Target, an OmpR/PhoB-type domain-containing protein from Enterobacterales: MDKTIFGYYIEPDVYFDINKRMLVNVDKNIRSHSYSPVTLRETMFHLLVYLLENAKGNIISNSDILLNVWDNYGLSSSNQRLWQVMNALKIKLNSVGVTEDFIMRVESKGYYVRENLVNILYTNKKSSFAGNHSDADQVIY

Starting design, a 71-residue minibinder: PNLEGYSEKEKEVIYRLDRVAKMVANGVSRREVVKEFKAIIRFSSGDEDLQQVVSFFFLFNPDVFAFIISQ

This is the structural model for those sequences.
């Protein structure tokens, strides 16, 4: 069964909208802190998606990140470029309220994401093998 | 998935999500809606079956989800 991920909710308060490439704090106006939404540019967006897909519960090496976020997109890659974009990504995540230890560096091994903070929101695009249903405007009871 | 296949925790999440939709429809403040939404997310954390229920709710109630995440 194929699933299409349309967003990630990063606890406690942050939604990552895949289609808009945007991070939003849903609790913006409830607390004393104000968090503006943030849009991610292309390479930083691909980095975050790659980490969310592959680094939950697993350490992903610098080489794997460089291959999948830079080389496979035809971009020039280096560890310095990775460090620069990763640090900028961490700043953007923190600016919308994600904890500083959400993406963790493991010395000599790579990066890891705290799996317990991530909730995946997805659709089942191909349930057709199971009878293909749709149904549209039903509320789940 | 049929209703009779849901666990008690899944039924609880379904009930609470339906209440969120009713809160939005009845003009309850966004603060209270977001508060309940966050509680549902924390209750569902770490449980793939509950996270699937949450995902299905938002597929069928996109206006409610848009209200929660809008600024």
């Amino acid at each position: 069964m194929d699933k299409t991920i349309f967003g990630y909710y990063i606890e406690p308060d942050v939604y990552f909208d895949i289609n808009k490439r945007m991070l939003v704090n849903v609790d913006k106006n409830i607390r004393s802190h104000s968090y503006s939404p943030v849009t991610l540019r292309e390479t930083m967006f691909h980095l975050l998606v790659y980490l969310l897909e592959n680094a939950k519960g697993n350490i992903i090496s610098n080489s794997d990140i460089l291959l999948n976020v830079w080389d496979n997109y035809g971009l020039s890659s280096s560890n310095q470029r990775l460090w620069q974009v990763m640090n900028a990504l961490k700043i953007k995540l923190n600016s919308v309220g994600v904890t500083e230890d959400f993406i963790m560096r493991v010395e000599s091994k790579g990066y890891y994401v705290r799996e317990n903070l991530v909730n995946i929101l997805y659709t089942n695009k191909k349930s057709s093998f199971a009878g293909n249903h749709s149904d549209a405007d039903q509320v789940i009871y | 998935p049929n209703l009779e296949g849901y666990s008690e925790k899944e039924k609880e999440v379904i009930y609470r999500l339906d209440r969120v939709a009713k809160m939005v429809a009845n003009g309850v403040s966004r603060r209270e809606v977001v508060k309940e939404f966050k509680a549902i997310i924390r209750f569902s954390s770490g449980d793939e079956d509950l996270q699937q229920v949450v995902s299905f709710f938002f597929l069928f109630n996109p206006d409610v989800f848009a209200f929660i995440i809008s600024q």

The site is a surface of β-strands and loops. The target's strands present Phe6, Tyr9, Asp13, Tyr15 and the stretch from Asn119 to Asn124, flanked by a loop bearing Val26, Asp27 and Lys28 and by a tail ending in Tyr141. The four-helix binder meets this surface mainly through helices 2 and 3. All structures and binding effects described here are computed predictions, not experimental observations. Every mutation is in the binder, and each mutant is built from and compared with the working design, the best one up to that point.

## Mutant 1: Ile41Met

Ile41, in helix 2, lies against target Tyr9 and Glu11. With Ile41Met, predicted affinity rises sharply, and the mutant becomes the working design. Methionine keeps Tyr9 and trades Glu11 for target Asn119. Binder Glu48 and Gln51 gain hydrogen bonds to target Tyr122 and Ile120, respectively, while binder Ser45 loses its bond to Glu11. The flexible, unbranched side chain may let the binder settle better against the strands.

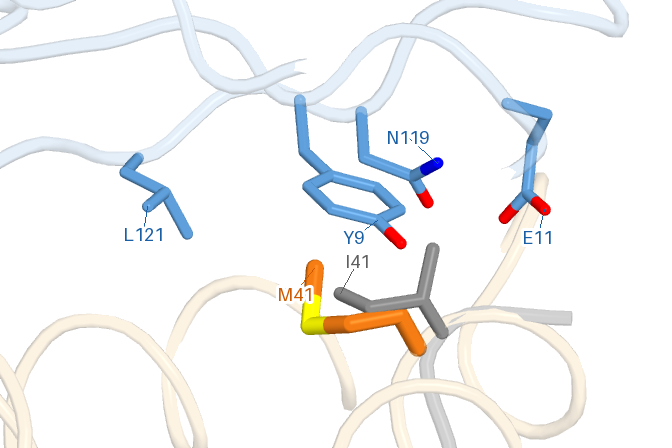
Ile41Met near target Tyr9, Glu11 and Asn119, with the old side chain gray, the new one orange and target residues blue. These views use one predicted model apiece and draw its polar contacts as dashes; a bond that most other predictions lack is treated as absent in the text.

## Mutant 2: Phe60Trp

Phe60Trp enlarges a helix 3 residue that has no stable target contact in the working design. The mutation is predicted to be neutral and is set aside. Tryptophan finds no lasting partner either, which probably leaves its larger ring unused.

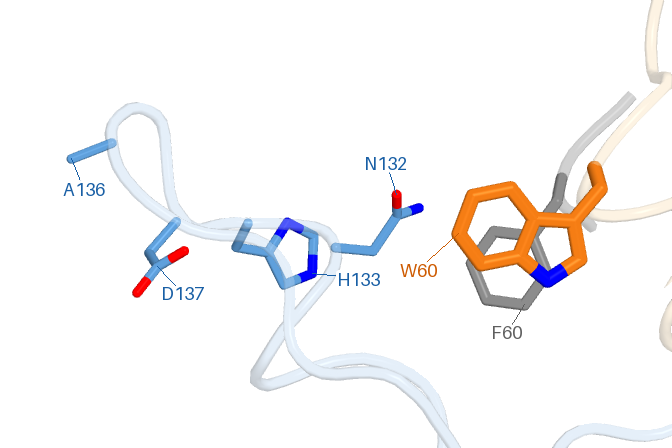
Phe60Trp with target Asn132, His133, Ala136 and Asp137.

## Mutant 3: Gln51Leu and Phe56Arg

Gln51Leu and Phe56Arg both fall in helix 3, where Gln51 hydrogen-bonds to target Asn119 and the Ile120 backbone, and Phe56 rests on target Asn124 and Ile140. The pair is superior by the score and is carried forward. Leu51 still touches Asn119, whereas Arg56 has no fixed partner. Binder Ser45, Gly46 and Gln52 gain hydrogen bonds to target Glu11, Asn119 and Tyr122, respectively. These may outweigh the lost contacts, but neither mutation can be credited alone.

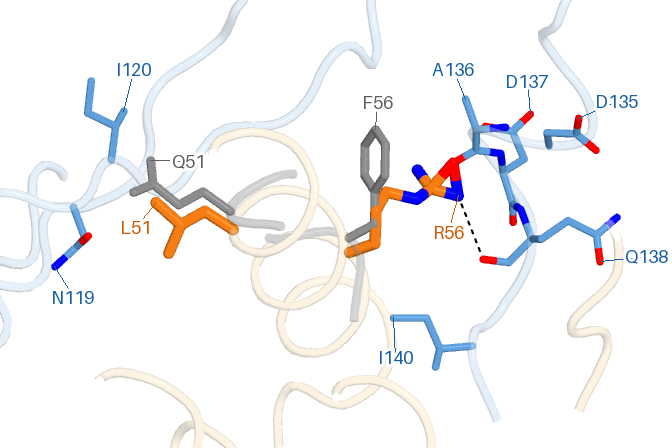
Gln51Leu and Phe56Arg with target Asn119, Ile120, Asp135, Asp137 and Ile140.

## Mutant 4: Arg31Ile

Arg31Ile replaces a helix 2 arginine that only grazes target Asn29. Predicted affinity is essentially unchanged, and the working design stands. Isoleucine meets target Ile30, a nonpolar contact perhaps too peripheral to matter.

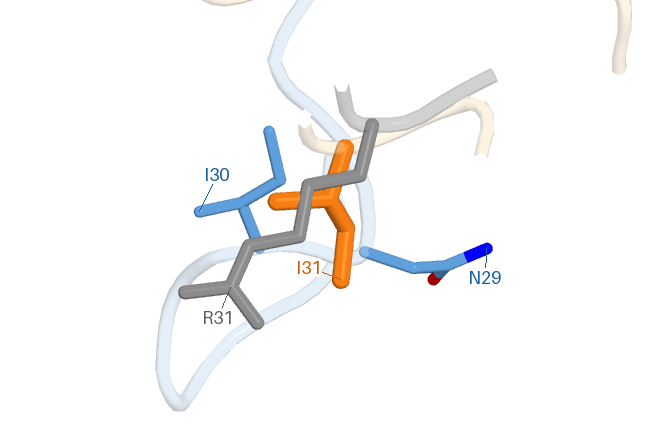
Arg31Ile beside target Asn29 and Ile30.

## Mutant 5: Gln52Leu and Gln71Ile

Gln52Leu alters a helix 3 residue that touches and hydrogen-bonds to target Tyr122, while Gln71Ile alters the binder's last residue, next to target Pro37. Predicted affinity falls, so both glutamines stay. The new side chains keep the same neighbors, but leucine cannot form the hydrogen bond. That loss is a plausible cause, although the two mutations are not separated.

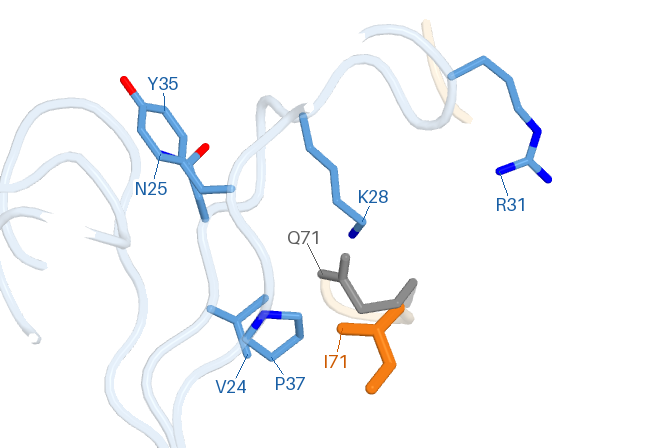
Gln71Ile with target Val24, Lys28 and Pro37.

## Mutant 6: Gln52Arg

Gln52Arg puts a positive charge in place of the same partner of target Tyr122. The mutant is inferior by the score and is dropped. Arginine preserves both the packing and the hydrogen bond, but comes close to target Lys3, suggesting a penalty from charge repulsion.

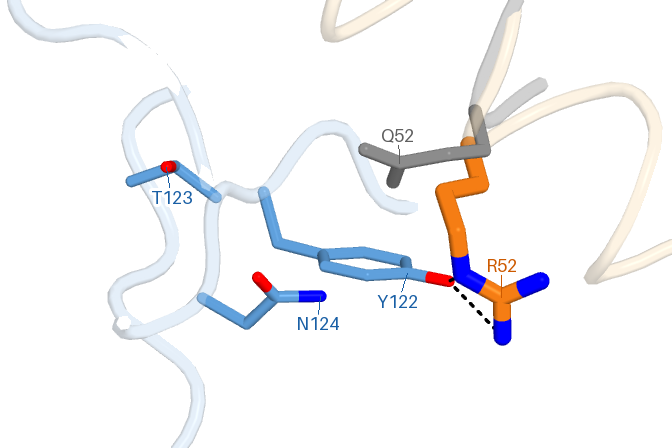
Gln52Arg beside target Tyr122, Thr123 and Asn124.

## Mutant 7: Arg56Leu

Arg56Leu removes the charge from a helix 3 position with no persistent target contact. It is predicted to be deleterious, and arginine remains. Leucine merely brushes target Ser127, and binder Gln71 gains a hydrogen bond to target Lys28, so direct contacts do not explain the decline.

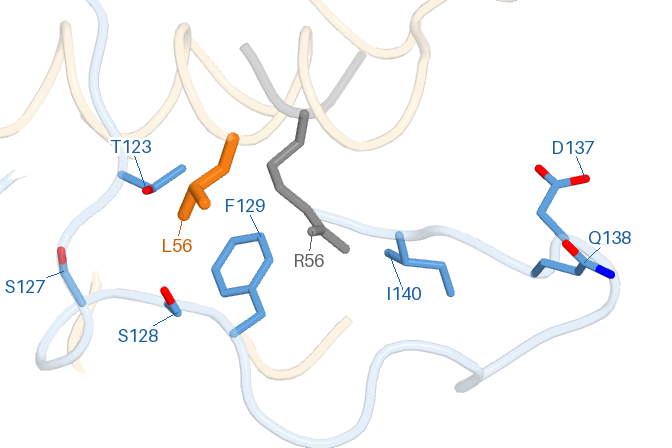
Arg56Leu with target Ser127, Asp137 and Ile140.

## Mutant 8: Ser45Arg

Ser45, in the loop between helices 2 and 3, hydrogen-bonds to target Glu11. Ser45Arg leaves predicted affinity about level and is not adopted. Arginine leans on Glu11 without forming a salt bridge. The lost bond may be offset elsewhere, as binder Glu48 bonds to target Tyr122 and binder Phe60 reaches target Tyr141.

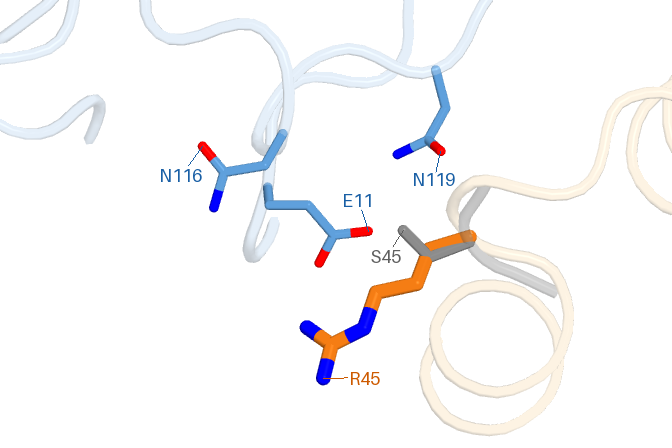
Ser45Arg with target Glu11, Asn116 and Asn119.

## Mutant 9: Val34Lys

Val34, in helix 2, sits against target Val26 and Asp27. With Val34Lys, predicted affinity is far lower, and valine is retained. Lysine gives up that packing and brings its charge near target Lys28. Binder Arg30 and Gln52 also lose hydrogen bonds to target Val26 and Tyr122, and binder Phe37 leaves target Tyr9. A long, charged residue here appears to disturb the wider interface.

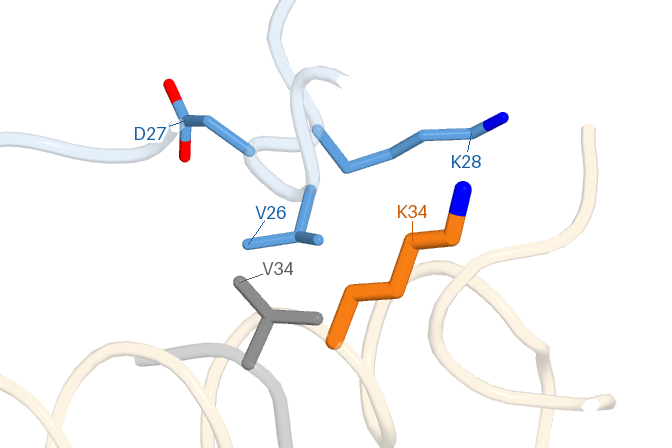
Val34Lys beside target Val26, Asp27 and Lys28.

## Mutant 10: Arg56Glu

Arg56Glu reverses the charge of the helix 3 arginine that lacks a regular partner. Predicted affinity is lower, and the working design is unchanged. Glutamate makes only glancing contact with target Asn124. Since both leucine and glutamate trail arginine, its advantage may be a longer-range attraction to Asp135 and Asp137 in the target's tail.

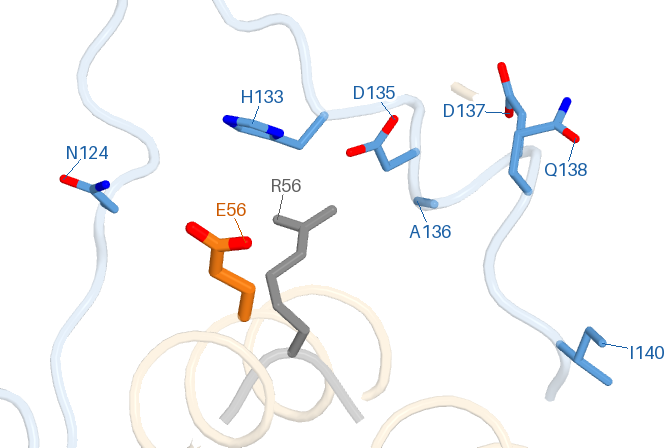
Arg56Glu with target Asn124, Asp135 and Asp137.

## Mutant 11: Pro1Leu and Lys22Phe

Pro1Leu, at the N-terminus, and Lys22Phe, in helix 1, replace residues that do not consistently touch the target. Together they are predicted to be deleterious, and neither is kept. Leu1 reaches target Val139 and Tyr141, while Phe22 remains unengaged. The contacts offer no explanation, though exchanging a charge for an unpartnered aromatic ring may carry a cost.

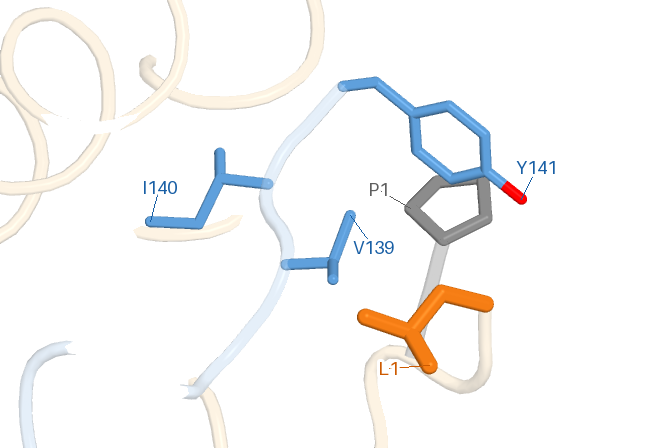
Pro1Leu with target Val139, Ile140 and Tyr141.

## Mutant 12: Phe58Ile

Phe58Ile changes a helix 3 residue in marginal contact with target Leu121. Predicted affinity rises, and the mutation joins the working design. Isoleucine packs against target Phe6, suggesting that a smaller, branched side chain fits this hydrophobic patch better. Binder Glu48 gains a hydrogen bond to target Tyr122 and binder Gln71 meets target Lys28, although binder Phe37 parts from target Tyr9.

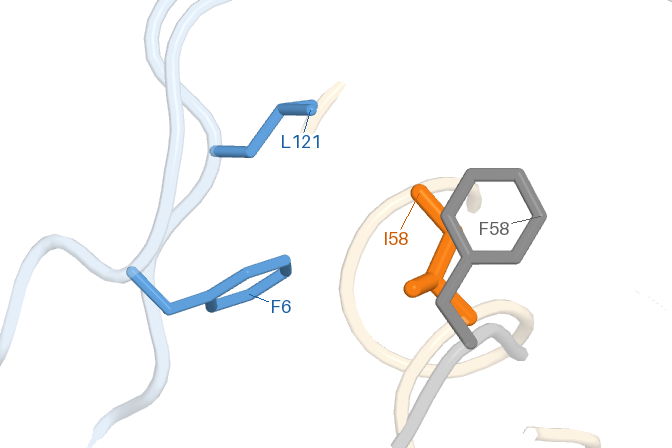
Phe58Ile beside target Phe6 and Leu121.

## Mutant 13: Phe60Arg and Gln71Tyr

Binder Phe60 now touches target Gln138, and binder Gln71 touches target Lys28 and Pro37. Combining Phe60Arg with Gln71Tyr is predicted to be neutral, and the pair is left out. Tyrosine extends its contacts to target Met22 and Val24, while arginine holds none reliably. A gain and a loss may cancel, or both may be unimportant.

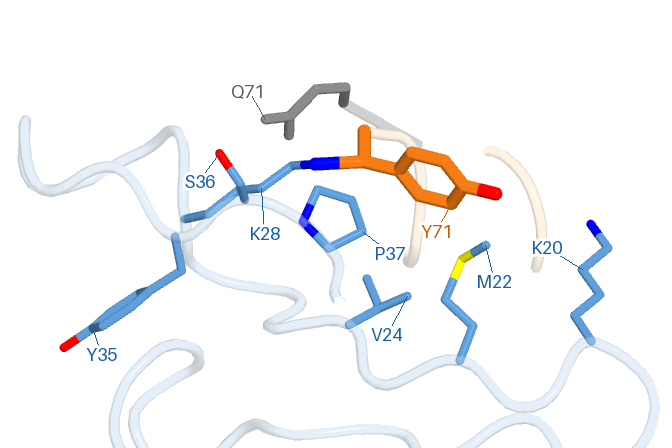
Gln71Tyr with target Met22, Val24, Lys28 and Pro37.

## Mutant 14: Phe60Asn and Ser70Gly

Phe60Asn replaces the ring resting on target Gln138, and Ser70Gly trims a residue of the binder's terminal loop that scarcely reaches target Lys28. Predicted affinity is higher, and both mutations are kept. Asn60 lies against target Ile140, and the Gly70 backbone hydrogen-bonds to Lys28, while binder Ile68 and Gln71 lose contact with target Val26 and Lys28. Glycine's flexibility may permit the new bond, but each mutation's share is unknown.

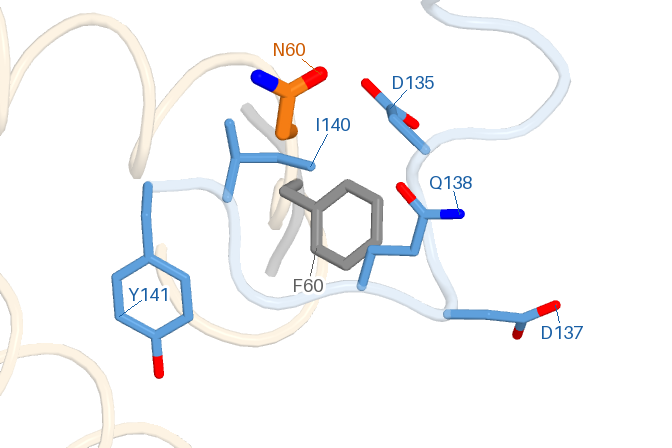
Phe60Asn with target Gln138, Ile140 and Tyr141.

## Mutant 15: Lys38Glu and Asp63Ala

Lys38Glu reverses a helix 2 charge that forms salt bridges with target Asp13 and Asp27, and Asp63Ala changes a helix 4 residue with no settled contact. The mutant is inferior by the score and is discarded. Glu38 faces both aspartates with a like charge, and Ala63 has no partner. Repulsion in place of the salt bridges is the likelier cause, though it is not tested alone.

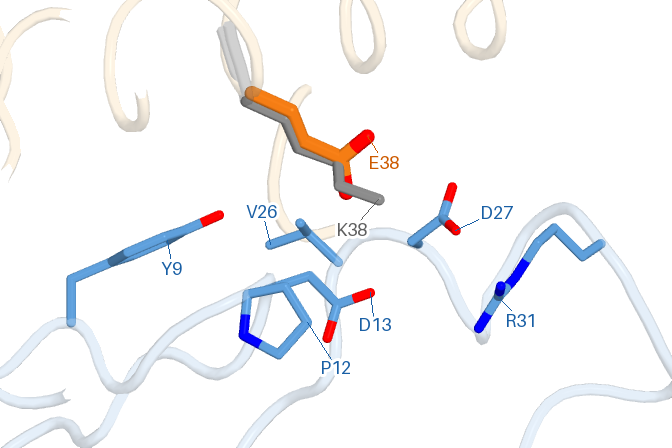
Lys38Glu with target Asp13, Val26 and Asp27.

## Mutant 16: Ser55Leu

Ser55, in helix 3, touches target Phe6 and hydrogen-bonds to the backbone of target Tyr122. With Ser55Leu, predicted affinity falls steeply, and serine stays. The mutant cannot be placed reliably on the target, so its contacts are unknown. Leucine lacks the hydroxyl and is probably too bulky for so close an approach to the strand.

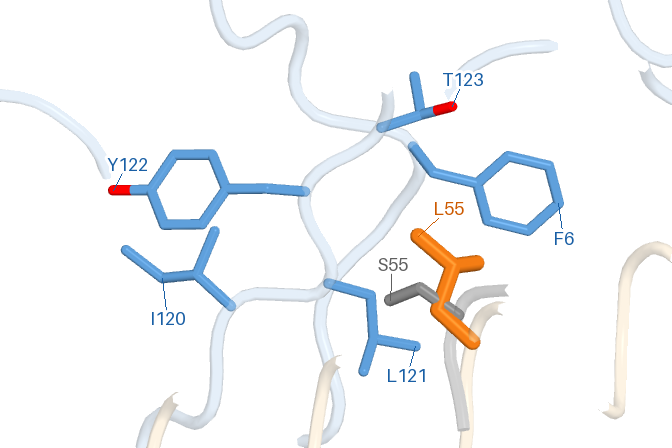
Ser55Leu with target Phe6, Leu121 and Tyr122.

## Mutant 17: Lys38Tyr and Leu51Arg

Lys38Tyr replaces the lysine paired with target Asp13 and Asp27, and Leu51Arg replaces the leucine against target Asn119. The combination is predicted to be strongly deleterious and is not retained. No dependable binding geometry emerges. Loss of the salt bridges and crowding near Asn119 could each contribute.

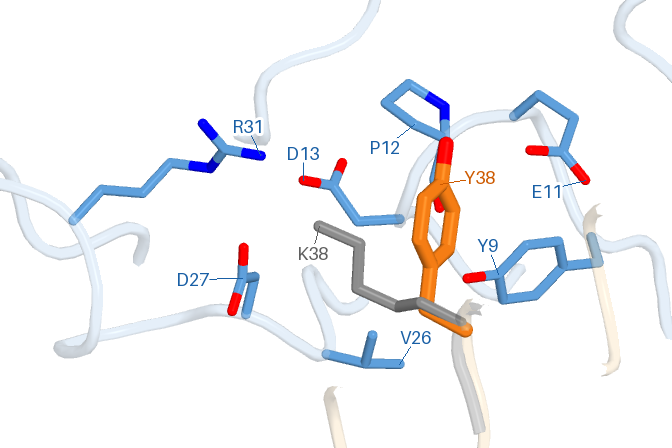
Lys38Tyr laid onto the working design's pose, with target Tyr9, Asp13, Val26 and Asp27.

## The resulting design and what the target favors

The best design overall carries Ile41Met, Gln51Leu, Phe56Arg, Phe58Ile, Phe60Asn and Ser70Gly. Its predicted affinity is far higher than that of the start, and its interface is modelled with confidence.

Final sequence: PNLEGYSEKEKEVIYRLDRVAKMVANGVSRREVVKEFKAIMRFSSGDEDLLQVVSRFILNNPDVFAFIIGQ

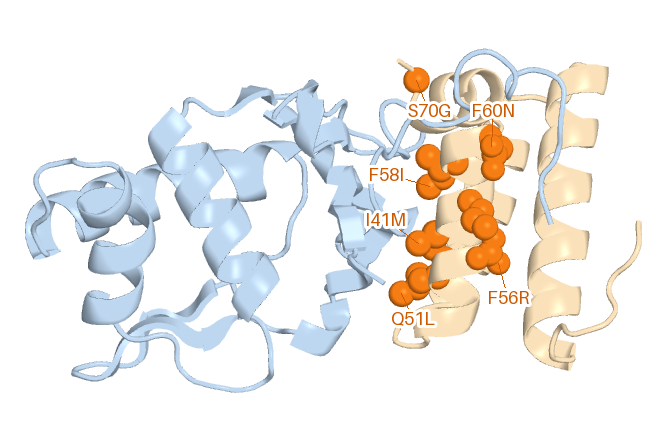
The whole final complex, with the target pale blue, the binder pale orange and side chains that differ from the start as orange spheres.

The predictions favor a close fit of helices 2 and 3 to the target's strands and adjoining loop. In helix 2, they prefer a compact nonpolar residue at position 34 against target Val26, a flexible methionine at 41 against target Tyr9 and, judging from paired mutations, a positive charge at 38 for target Asp13 and Asp27. In helix 3, they prefer an uncharged hydrogen-bonding residue at 52 and a small serine at 55, both engaging target Tyr122, along with isoleucine at 58 against target Phe6. Arginine is favored at 56 despite having no fixed partner. Binder Leu51, Asn60 and Gly70 are supported only as members of pairs.

The same predictions argue against bulk at binder position 55 and against placing like charges near target Lys3, Lys28, Asp13 or Asp27. Extra packing at the margins, from binder positions 1, 31 or 71, brings no net predicted benefit in the mutants examined.